# Mutating a nanobody against an ANR family transcriptional regulator

The target is an ANR family transcriptional regulator from Aeromonas enteropelogenes.

Target sequence, possibly one domain of the protein: MNFSKKVNPNGYRALSDRAVKLERNGEYSAASDMWQRAQLVAKDIRNREWARARKVWCRNKANKVLAADMQAQSQAAPRGCK

Starting nanobody, numbered sequentially along the chain: QVQLVESGGGLVQAGGSLRLSCAASGSTSNLFFMGWYRQAPGKERELVAAIGSDGDNAYYADSVKGRFTISRDNAKNTVYLQMNSLKPEDTAVYYCAANDGTGGADYWGQGTQVTVSS

The two are predicted to dock like this:
Amino acid sequence: MNFSKKVNPNGYRALSDRAVKLERNGEYSAASDMWQRAQLVAKDIRNREWARARKVWCRNKANKVLAADMQAQSQAAPRGCK
Amino acid sequence: QVQLVESGGGLVQAGGSLRLSCAASGSTSNLFFMGWYRQAPGKERELVAAIGSDGDNAYYADSVKGRFTISRDNAKNTVYLQMNSLKPEDTAVYYCAANDGTGGADYWGQGTQVTVSS
């Protein structure tokens, strides 16, 4: 068993791959948080800027999804499911 | 693999407009996030605008908000950058970027020069 050669689970590649998986699952708020973490560890300026843009994109998407869900609940159940 | 080809760059007077295009070809079904970077001589590369697959959620750098508009035609796998009210400080090489399901900007175009004269 060799513990010194494991892939860094908190490196840019690991974090950005997890963020993409969260995006694919529609978990945009969690994806945005993961992109923030990836941005903070990115050594390459291109990756850092990419992660920042993806973070913002995911946050905006999460807000749009939340707004759509609240509208659907209001139309489907006006009898006070709050 | 995906190839990105930019077009539409050129020389324009301040106050003018240009429209950049970036056509994606190859295995494009997984392309999710596309965007435009720019780099002026002696300056850091900056992300200018980016757009996801839904086409209505866009990111803009503060320096270009209200002047630039990114849009995407998924049927043509093409992203556009409409640049209005151009300023000399917009002069740069503009690069198209995209990813296909990995965490990085995996695909880059060759760049197209935009020059804005005063």

Every structure and every effect on binding described here is computed, not measured.

## G52A and Y59K

Would you be able to tell me whether G52A and Y59K, in the binder's CDR2, damage the interface?

Yes, binding is predicted to suffer. Gly52 grazes the target's Trp57, while Tyr59 lies against the target's Ala53 and Val56 and hydrogen-bonds to its Arg52. The variant cannot be placed reliably, so its contacts are unknown. Lysine may be a poor fit for that nonpolar patch, but the mutations are not separated. The starting design remains the incumbent, the best so far.

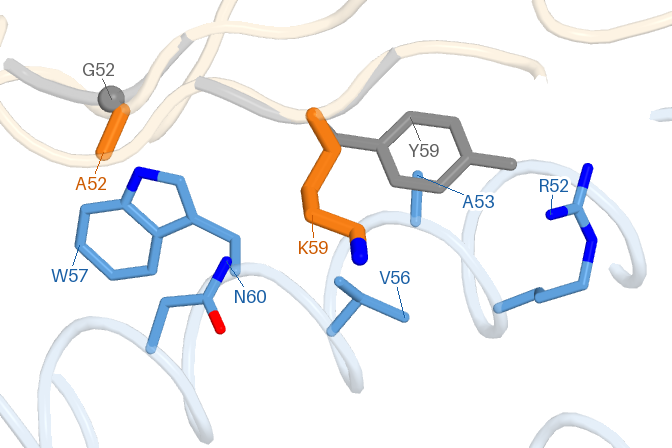
Y59K and G52A, overlaid on the earlier pose near the target's Arg52, Ala53, Val56 and Trp57, with old side chains gray, new ones orange and target residues blue. Only one of the repeated predictions is pictured each time, with dashes for its possible hydrogen bonds; the discussion ignores those that don't recur across predictions.

## G103D

What does G103D do to the binder's affinity for the target?

It lowers the predicted affinity. Gly103, in CDR3, hydrogen-bonds through its backbone to the target's Asp17, and with aspartate there the pose becomes uncertain. Glycine allows close approaches and backbone angles that other residues resist, and this loop may need that freedom. The incumbent stays.

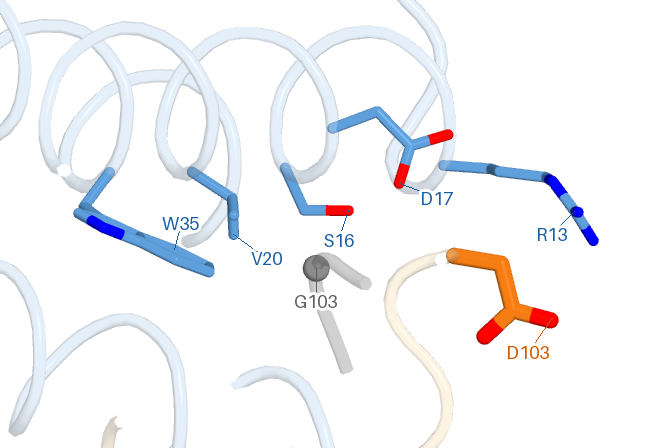
G103D, overlaid on the earlier pose near the target's Arg13, Ser16 and Asp17.

## A105I

Does A105I weaken or strengthen binding?

It strengthens predicted binding. Alanine and isoleucine at this CDR3 position both rest against the target's Trp50, but the larger, branched isoleucine probably covers more of the ring. The framework's contacts adjust too: the binder's Tyr37 gains contact with the target's Arg46 and loses a hydrogen bond to the Trp50 backbone, while the binder's Leu47 leaves the target's Ala53. This variant becomes the incumbent.

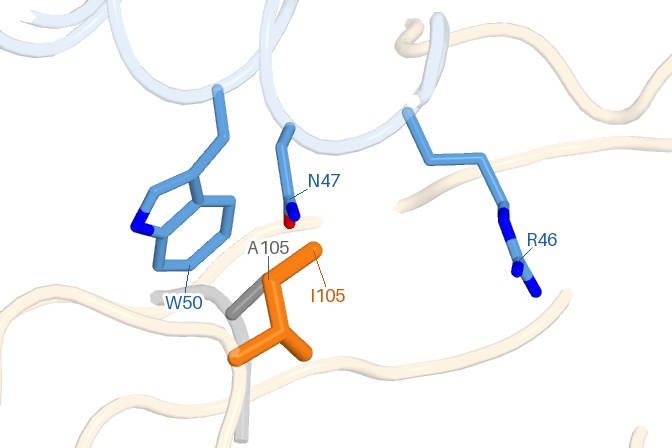
A105I beside the target's Arg46, Asn47 and Trp50.

## Y59R

Does Y59R damage the interface?

Yes, predicted binding suffers badly. The binder's Tyr59 covers the target's Ala53 and Val56, whereas the arginine variant has no dependable pose. A likely reason is that arginine brings a charge to a nonpolar patch, close to the target's own positive Arg52. The incumbent keeps its tyrosine.

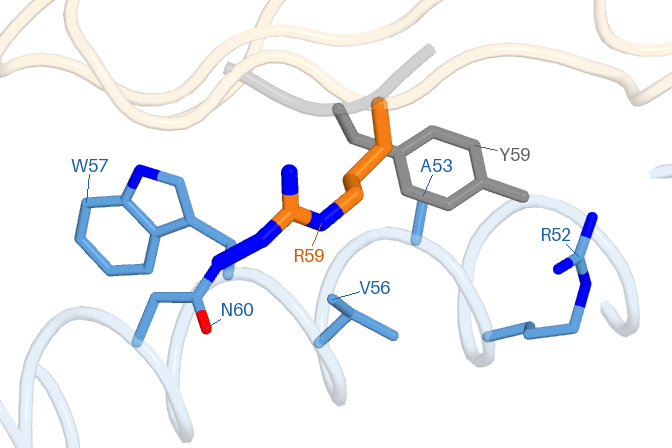
Y59R beside the target's Arg52, Ala53 and Val56.

## G101Q and G103E

What do G101Q and G103E, both in CDR3, do to affinity?

They lower it in the prediction. Gly101 brushes the target's Val20 and Arg24, and glutamine brushes only Val20. Glu103 replaces glycine's backbone hydrogen bond to the target's Asp17 with contact and a salt bridge to its Arg13, and the binder's Leu47 reaches the target's Trp50. A new salt bridge evidently need not repay what a loop gives up to form it. The incumbent is unchanged.

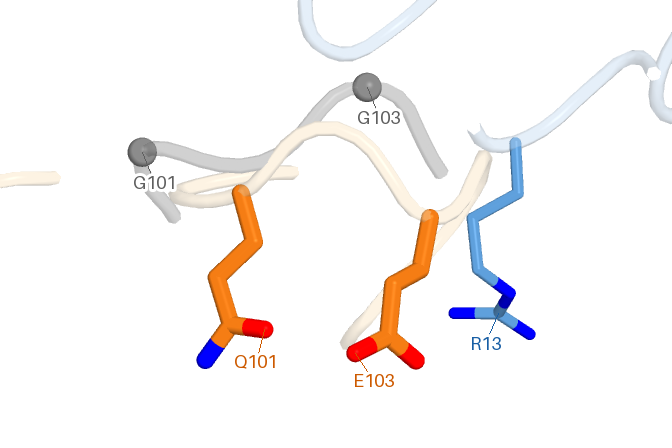
G103E and G101Q with the target's Arg13, the earlier binder overlaid on the new pose.

## G103L

Does G103L weaken or strengthen binding?

It sharply weakens predicted binding. Where the binder's Gly103 offers a backbone hydrogen bond to the target's Asp17, leucine leaves the complex without a trustworthy pose. Leucine is uncharged, so the trouble here probably goes beyond charge to room or backbone shape. The incumbent retains glycine.

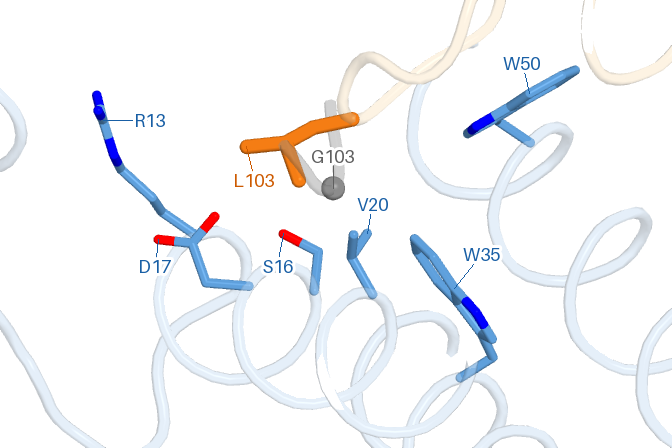
G103L near the target's Ser16, Asp17, Val20 and Trp35.

## T102Y and G104H

Can you tell me whether T102Y and G104H damage the interface?

Yes, binding is expected to suffer. In CDR3, Thr102 skims the target's Asp17 and Val20, and tyrosine adds only a glancing contact with its Arg54. Gly104 lightly meets the target's Ser16 and Trp50, whereas histidine leans on its Arg13 and hydrogen-bonds to it. The rings may distort this compact loop, though the contacts do not settle the cause. Neither enters the incumbent.

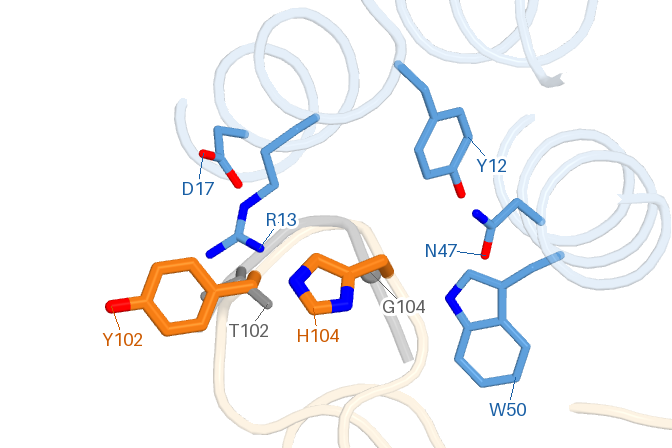
G104H and T102Y near the target's Arg13, Asp17 and Trp50.

## T102S, G104I and I105K

What do T102S, G104I and I105K do to affinity?

They greatly lower the computed affinity. In the incumbent's CDR3, Thr102 and Gly104 touch the target lightly and Ile105 sits against its Trp50. The variant has no reliable placement. Putting a charged lysine on that ring and near the target's Arg46 is a plausible cause, but so is crowding at position 104. The incumbent stands.

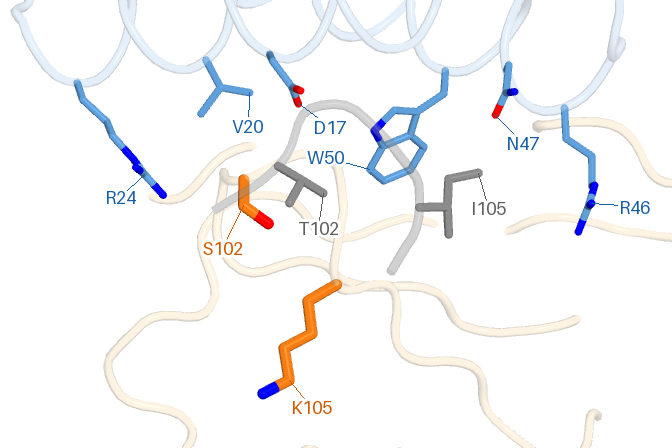
T102S and I105K near the target's Asp17, Val20, Arg46 and Trp50.

## Y59G

Does Y59G weaken or strengthen binding?

It weakens predicted binding severely. Glycine removes the binder side chain that covers the target's Ala53 and Val56, and no convincing pose emerges. Since it adds neither charge nor bulk, the result suggests that the nonpolar cover itself matters. Tyr59 stays in the incumbent.

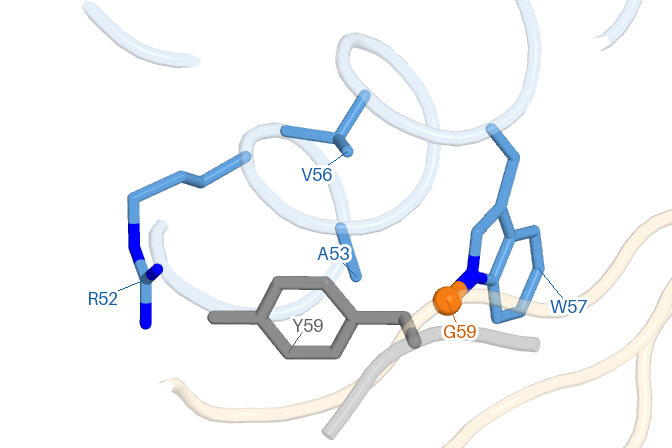
Y59G beside the target's Ala53, Val56 and Trp57.

## N99Q and G101Y

Do N99Q and G101Y, in CDR3, damage the interface?

Yes, predicted binding falls steeply. Asn99 lies against the target's Trp50, and Gly101 just reaches its Val20 and Arg24. The variant's position is too uncertain to read contacts from. The longer glutamine may fit poorly beside Trp50, but its effect cannot be told apart from the tyrosine's. Both mutations are dropped.

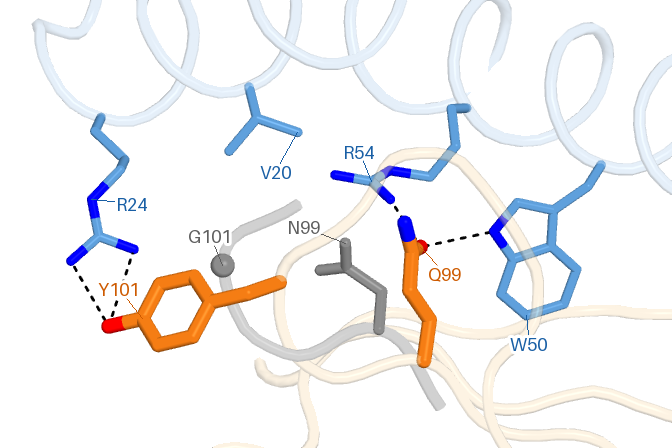
N99Q and G101Y near the target's Val20, Arg24, Trp50 and Arg54.

## G101D

What does G101D do to affinity?

It raises the predicted affinity. Like glycine, the binder's Asp101 only brushes the target's Val20 and Arg24. Opposite charges can attract at a distance, but no salt bridge appears, and the contacts do not explain the gain. Asp101 joins Ile105 in the new incumbent.

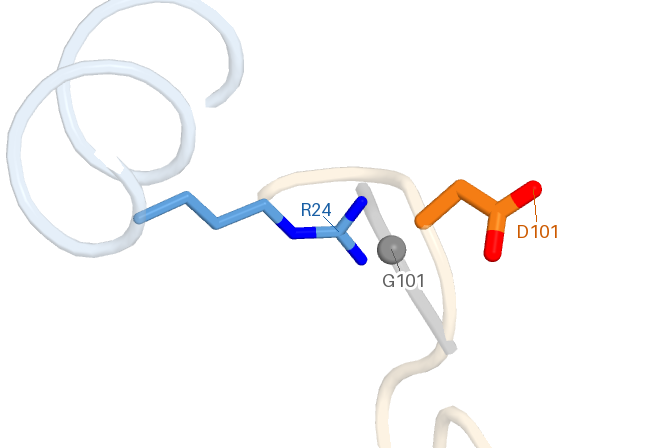
G101D near the target's Arg24.

## N57G, N99P and D101S

Do N57G, N99P and D101S weaken or strengthen binding?

Neither; predicted binding is about steady. In CDR2, Asn57 rests on the target's Trp57, whereas glycine merely grazes Trp57 and Asn60. In CDR3, Pro99 keeps asparagine's contact with the target's Trp50, and Ser101 remains peripheral, near its Asp17, Val20 and Arg24. The backbone of the binder's Gly103 switches its hydrogen bond from the target's Asp17 to Arg54. Gains and losses may cancel, and the incumbent stays.

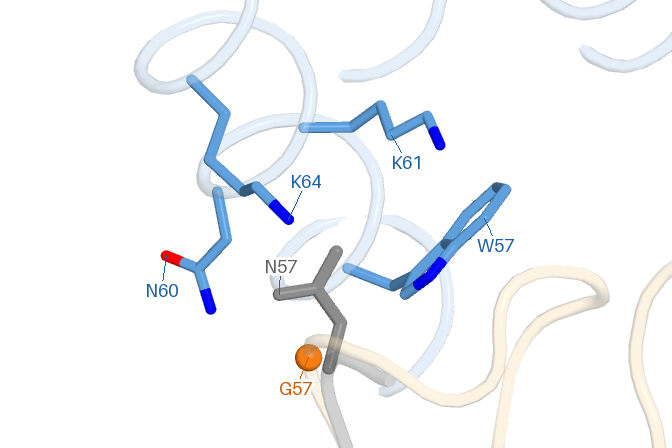
N57G near the target's Trp57, Asn60, Lys61 and Lys64.

## N57G

Would you be able to say whether N57G alone damages the interface?

Yes, binding likely suffers in the prediction. The binder's firm contact with the target's Trp57 dwindles to a light one. Its Asp56 newly meets the target's Lys64 and its Asn99 hydrogen-bonds to the target's Arg54, but these apparently fall short of compensating. By inference, N99P, D101S or both offset this cost in the previous step. The incumbent keeps Asn57.

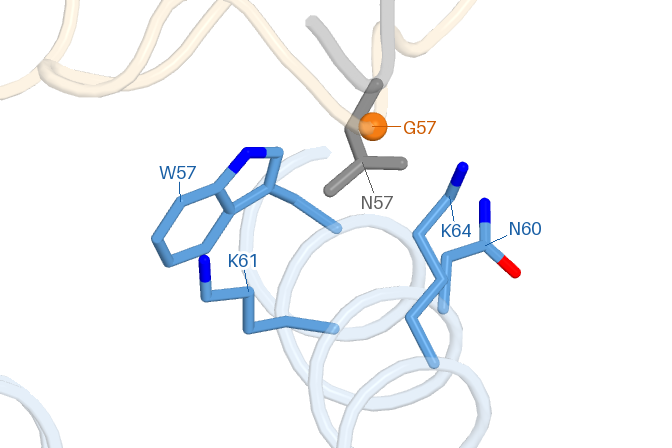
N57G on its own, beside the target's Trp57, Asn60 and Lys64.

## G52A, N57G and D101S

What do G52A, N57G and D101S do to affinity?

They lower the modelled affinity. The binder's Ala52 presses on the target's Trp57, which glycine only grazed, and its Asp56 gains a backbone hydrogen bond to that residue. However, Gly57 makes only faint contact with the target's Trp57 and Lys64, and Ser101 only with its Val20. Serine does not rescue N57G here, hinting that Pro99 helped earlier, although Ala52 clouds the comparison. The incumbent holds.

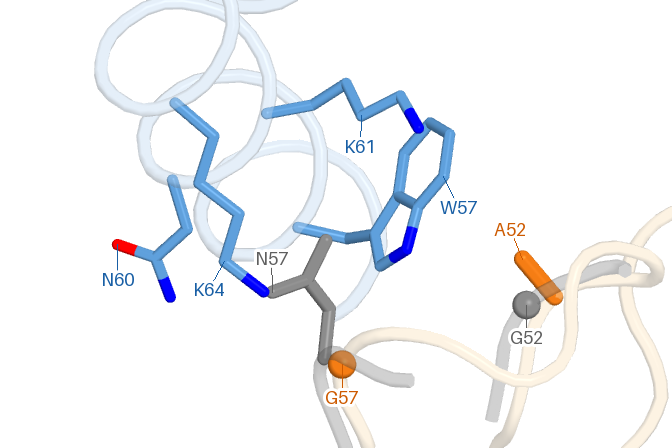
N57G and G52A around the target's Trp57, Asn60 and Lys64.

## D101F and D106G

Do D101F and D106G weaken or strengthen binding?

They strengthen predicted binding. Phe101 gives up aspartate's slight contact with the target's Val20 and Arg24, and neither Phe101 nor position 106, before or after mutation, touches the target consistently. Elsewhere in CDR3, Ile105 gains the target's Arg46, Asn99 loosens from its Trp50, and the Gly103 backbone now hydrogen-bonds to the target's Trp50 and Arg54 instead of Asp17. The benefit may therefore come from a reshaped loop, with neither mutation isolated as the cause. Both pass into the new incumbent.

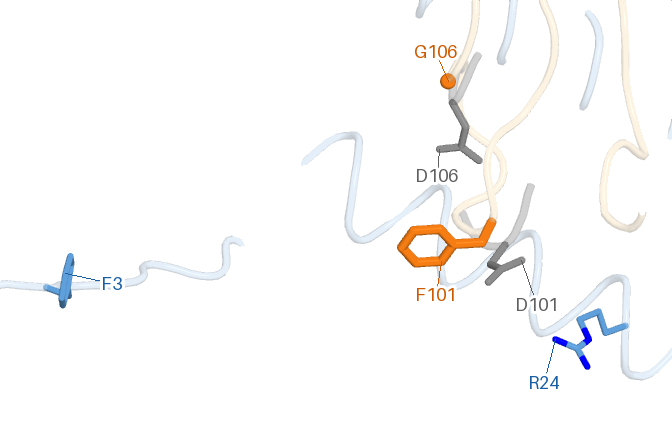
D101F and D106G with the target's Phe3 and Arg24.

## G52R and G103D

Do G52R and G103D damage the interface?

Yes, binding is predicted to suffer greatly. The binder's Gly52 lies just within reach of the target's Trp57, and its Gly103 backbone hydrogen-bonds to the target's Trp50 and Arg54. With both glycines replaced, no credible pose is found. G103D was unfavorable alone in an earlier design, and a bulky arginine beside Trp57 may add to the cost. The incumbent stays.

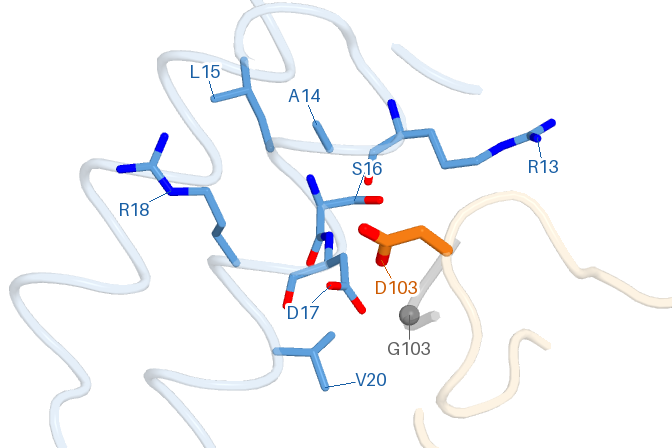
G103D, overlaid on the earlier pose near the target's Arg13, Ser16, Asp17 and Val20.

## G103F

What does G103F do to affinity?

It lowers the expected affinity dramatically. The binder's Gly103 comes close enough to the target's Trp50 and Arg54 for backbone hydrogen bonds, while the phenylalanine variant cannot be placed with any certainty. Acidic, aliphatic and now aromatic replacements have all fared poorly, suggesting that this position needs glycine's small size or flexibility. The incumbent is unchanged.

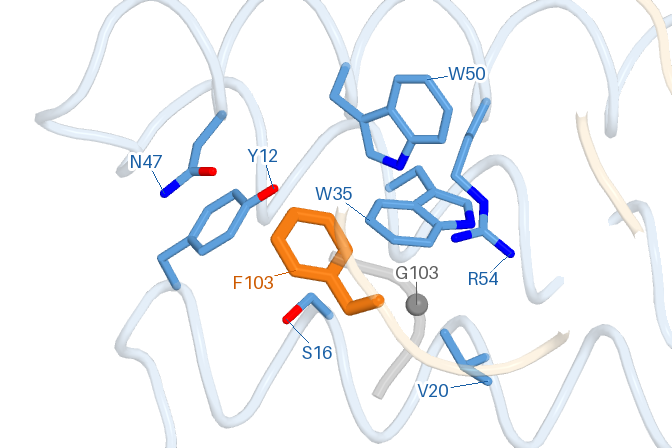
G103F near the target's Trp35, Trp50 and Arg54.

## N57G, Y59I and N99P

Do N57G, Y59I and N99P weaken or strengthen binding?

They strengthen predicted binding. The binder's Gly57 only grazes the target's Trp57, giving up asparagine's closer contact and its hydrogen bonds to the Trp57 backbone and Asn60. Ile59 loses tyrosine's hydrogen bond to the target's Arg52 but keeps the nonpolar cover over its Ala53 and Val56. Pro99 settles against the target's Trp50, which asparagine now hardly reaches, and may also stiffen CDR3. Since N57G alone was unfavorable earlier, the gain probably comes from the other mutations or from the combination. This variant becomes the incumbent.

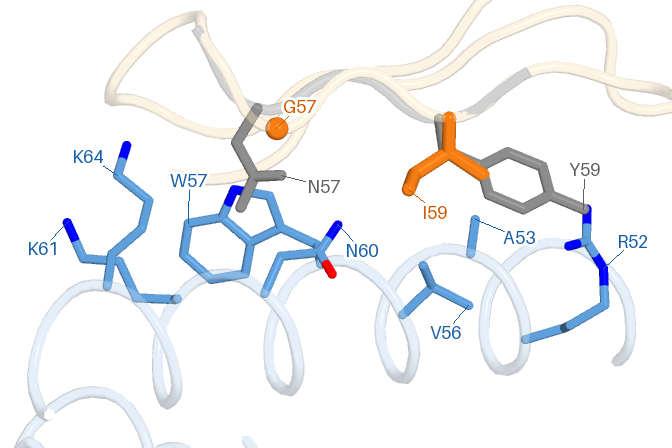
Y59I and N57G beside the target's Ala53, Val56, Trp57 and Asn60.

## The final design

The last incumbent is the best design overall, with a confidently modelled interface and far better predicted binding than the start. It carries N57G, Y59I, N99P, G101F, A105I and D106G.

Final sequence: QVQLVESGGGLVQAGGSLRLSCAASGSTSNLFFMGWYRQAPGKERELVAAIGSDGDGAIYADSVKGRFTISRDNAKNTVYLQMNSLKPEDTAVYYCAAPDFTGGIGYWGQGTQVTVSS

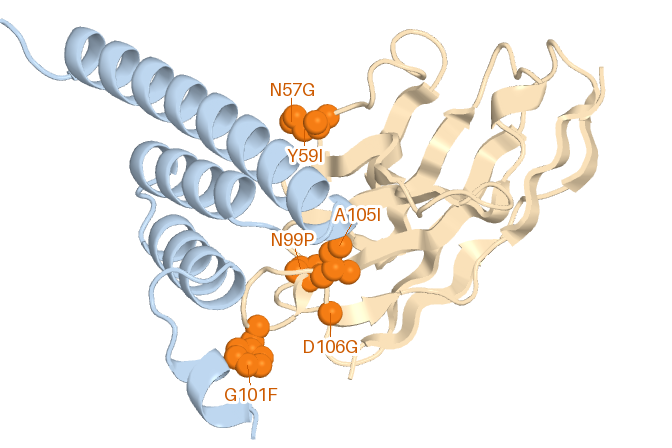
The whole final complex, with the target pale blue, the binder pale orange and the side chains that differ from the start as orange spheres.

## What this target wants from a binder

The predictions favor nonpolar cover along the target's helical stretch from Arg46 to Trp57, centered on Trp50. The binder's Phe33, Tyr37, Pro99 and Ile105 surround that ring, and Tyr37, Ile105 and Trp108 also lie against the target's Arg46. Isoleucine at 105 is favored on its own, while proline at 99 is supported only in combinations. At binder position 59, a substantial hydrophobic side chain, tyrosine or isoleucine, suits the target's Ala53 and Val56.

The predictions also favor a compact CDR3 tip, with Gly103 offering its backbone to the target's Trp50 and Arg54, and Thr102 meeting its Arg13, Ser16 and Asp17. The binder's Asp54 and Asp56 form salt bridges with the target's Lys61 and Lys64, though neither was mutated. Binder position 101 is peripheral and accepts quite different side chains.

They disfavor replacing the binder's Gly103, putting a positive charge or glycine at 59, and removing Asn57 without compensation. Variants with bulk at 104 or a side chain at 52 also fare worse, though always alongside other mutations. Neither step that adds a polar bond to the target's Arg13 improves predicted binding, so a new contact alone is weak grounds for keeping a mutation.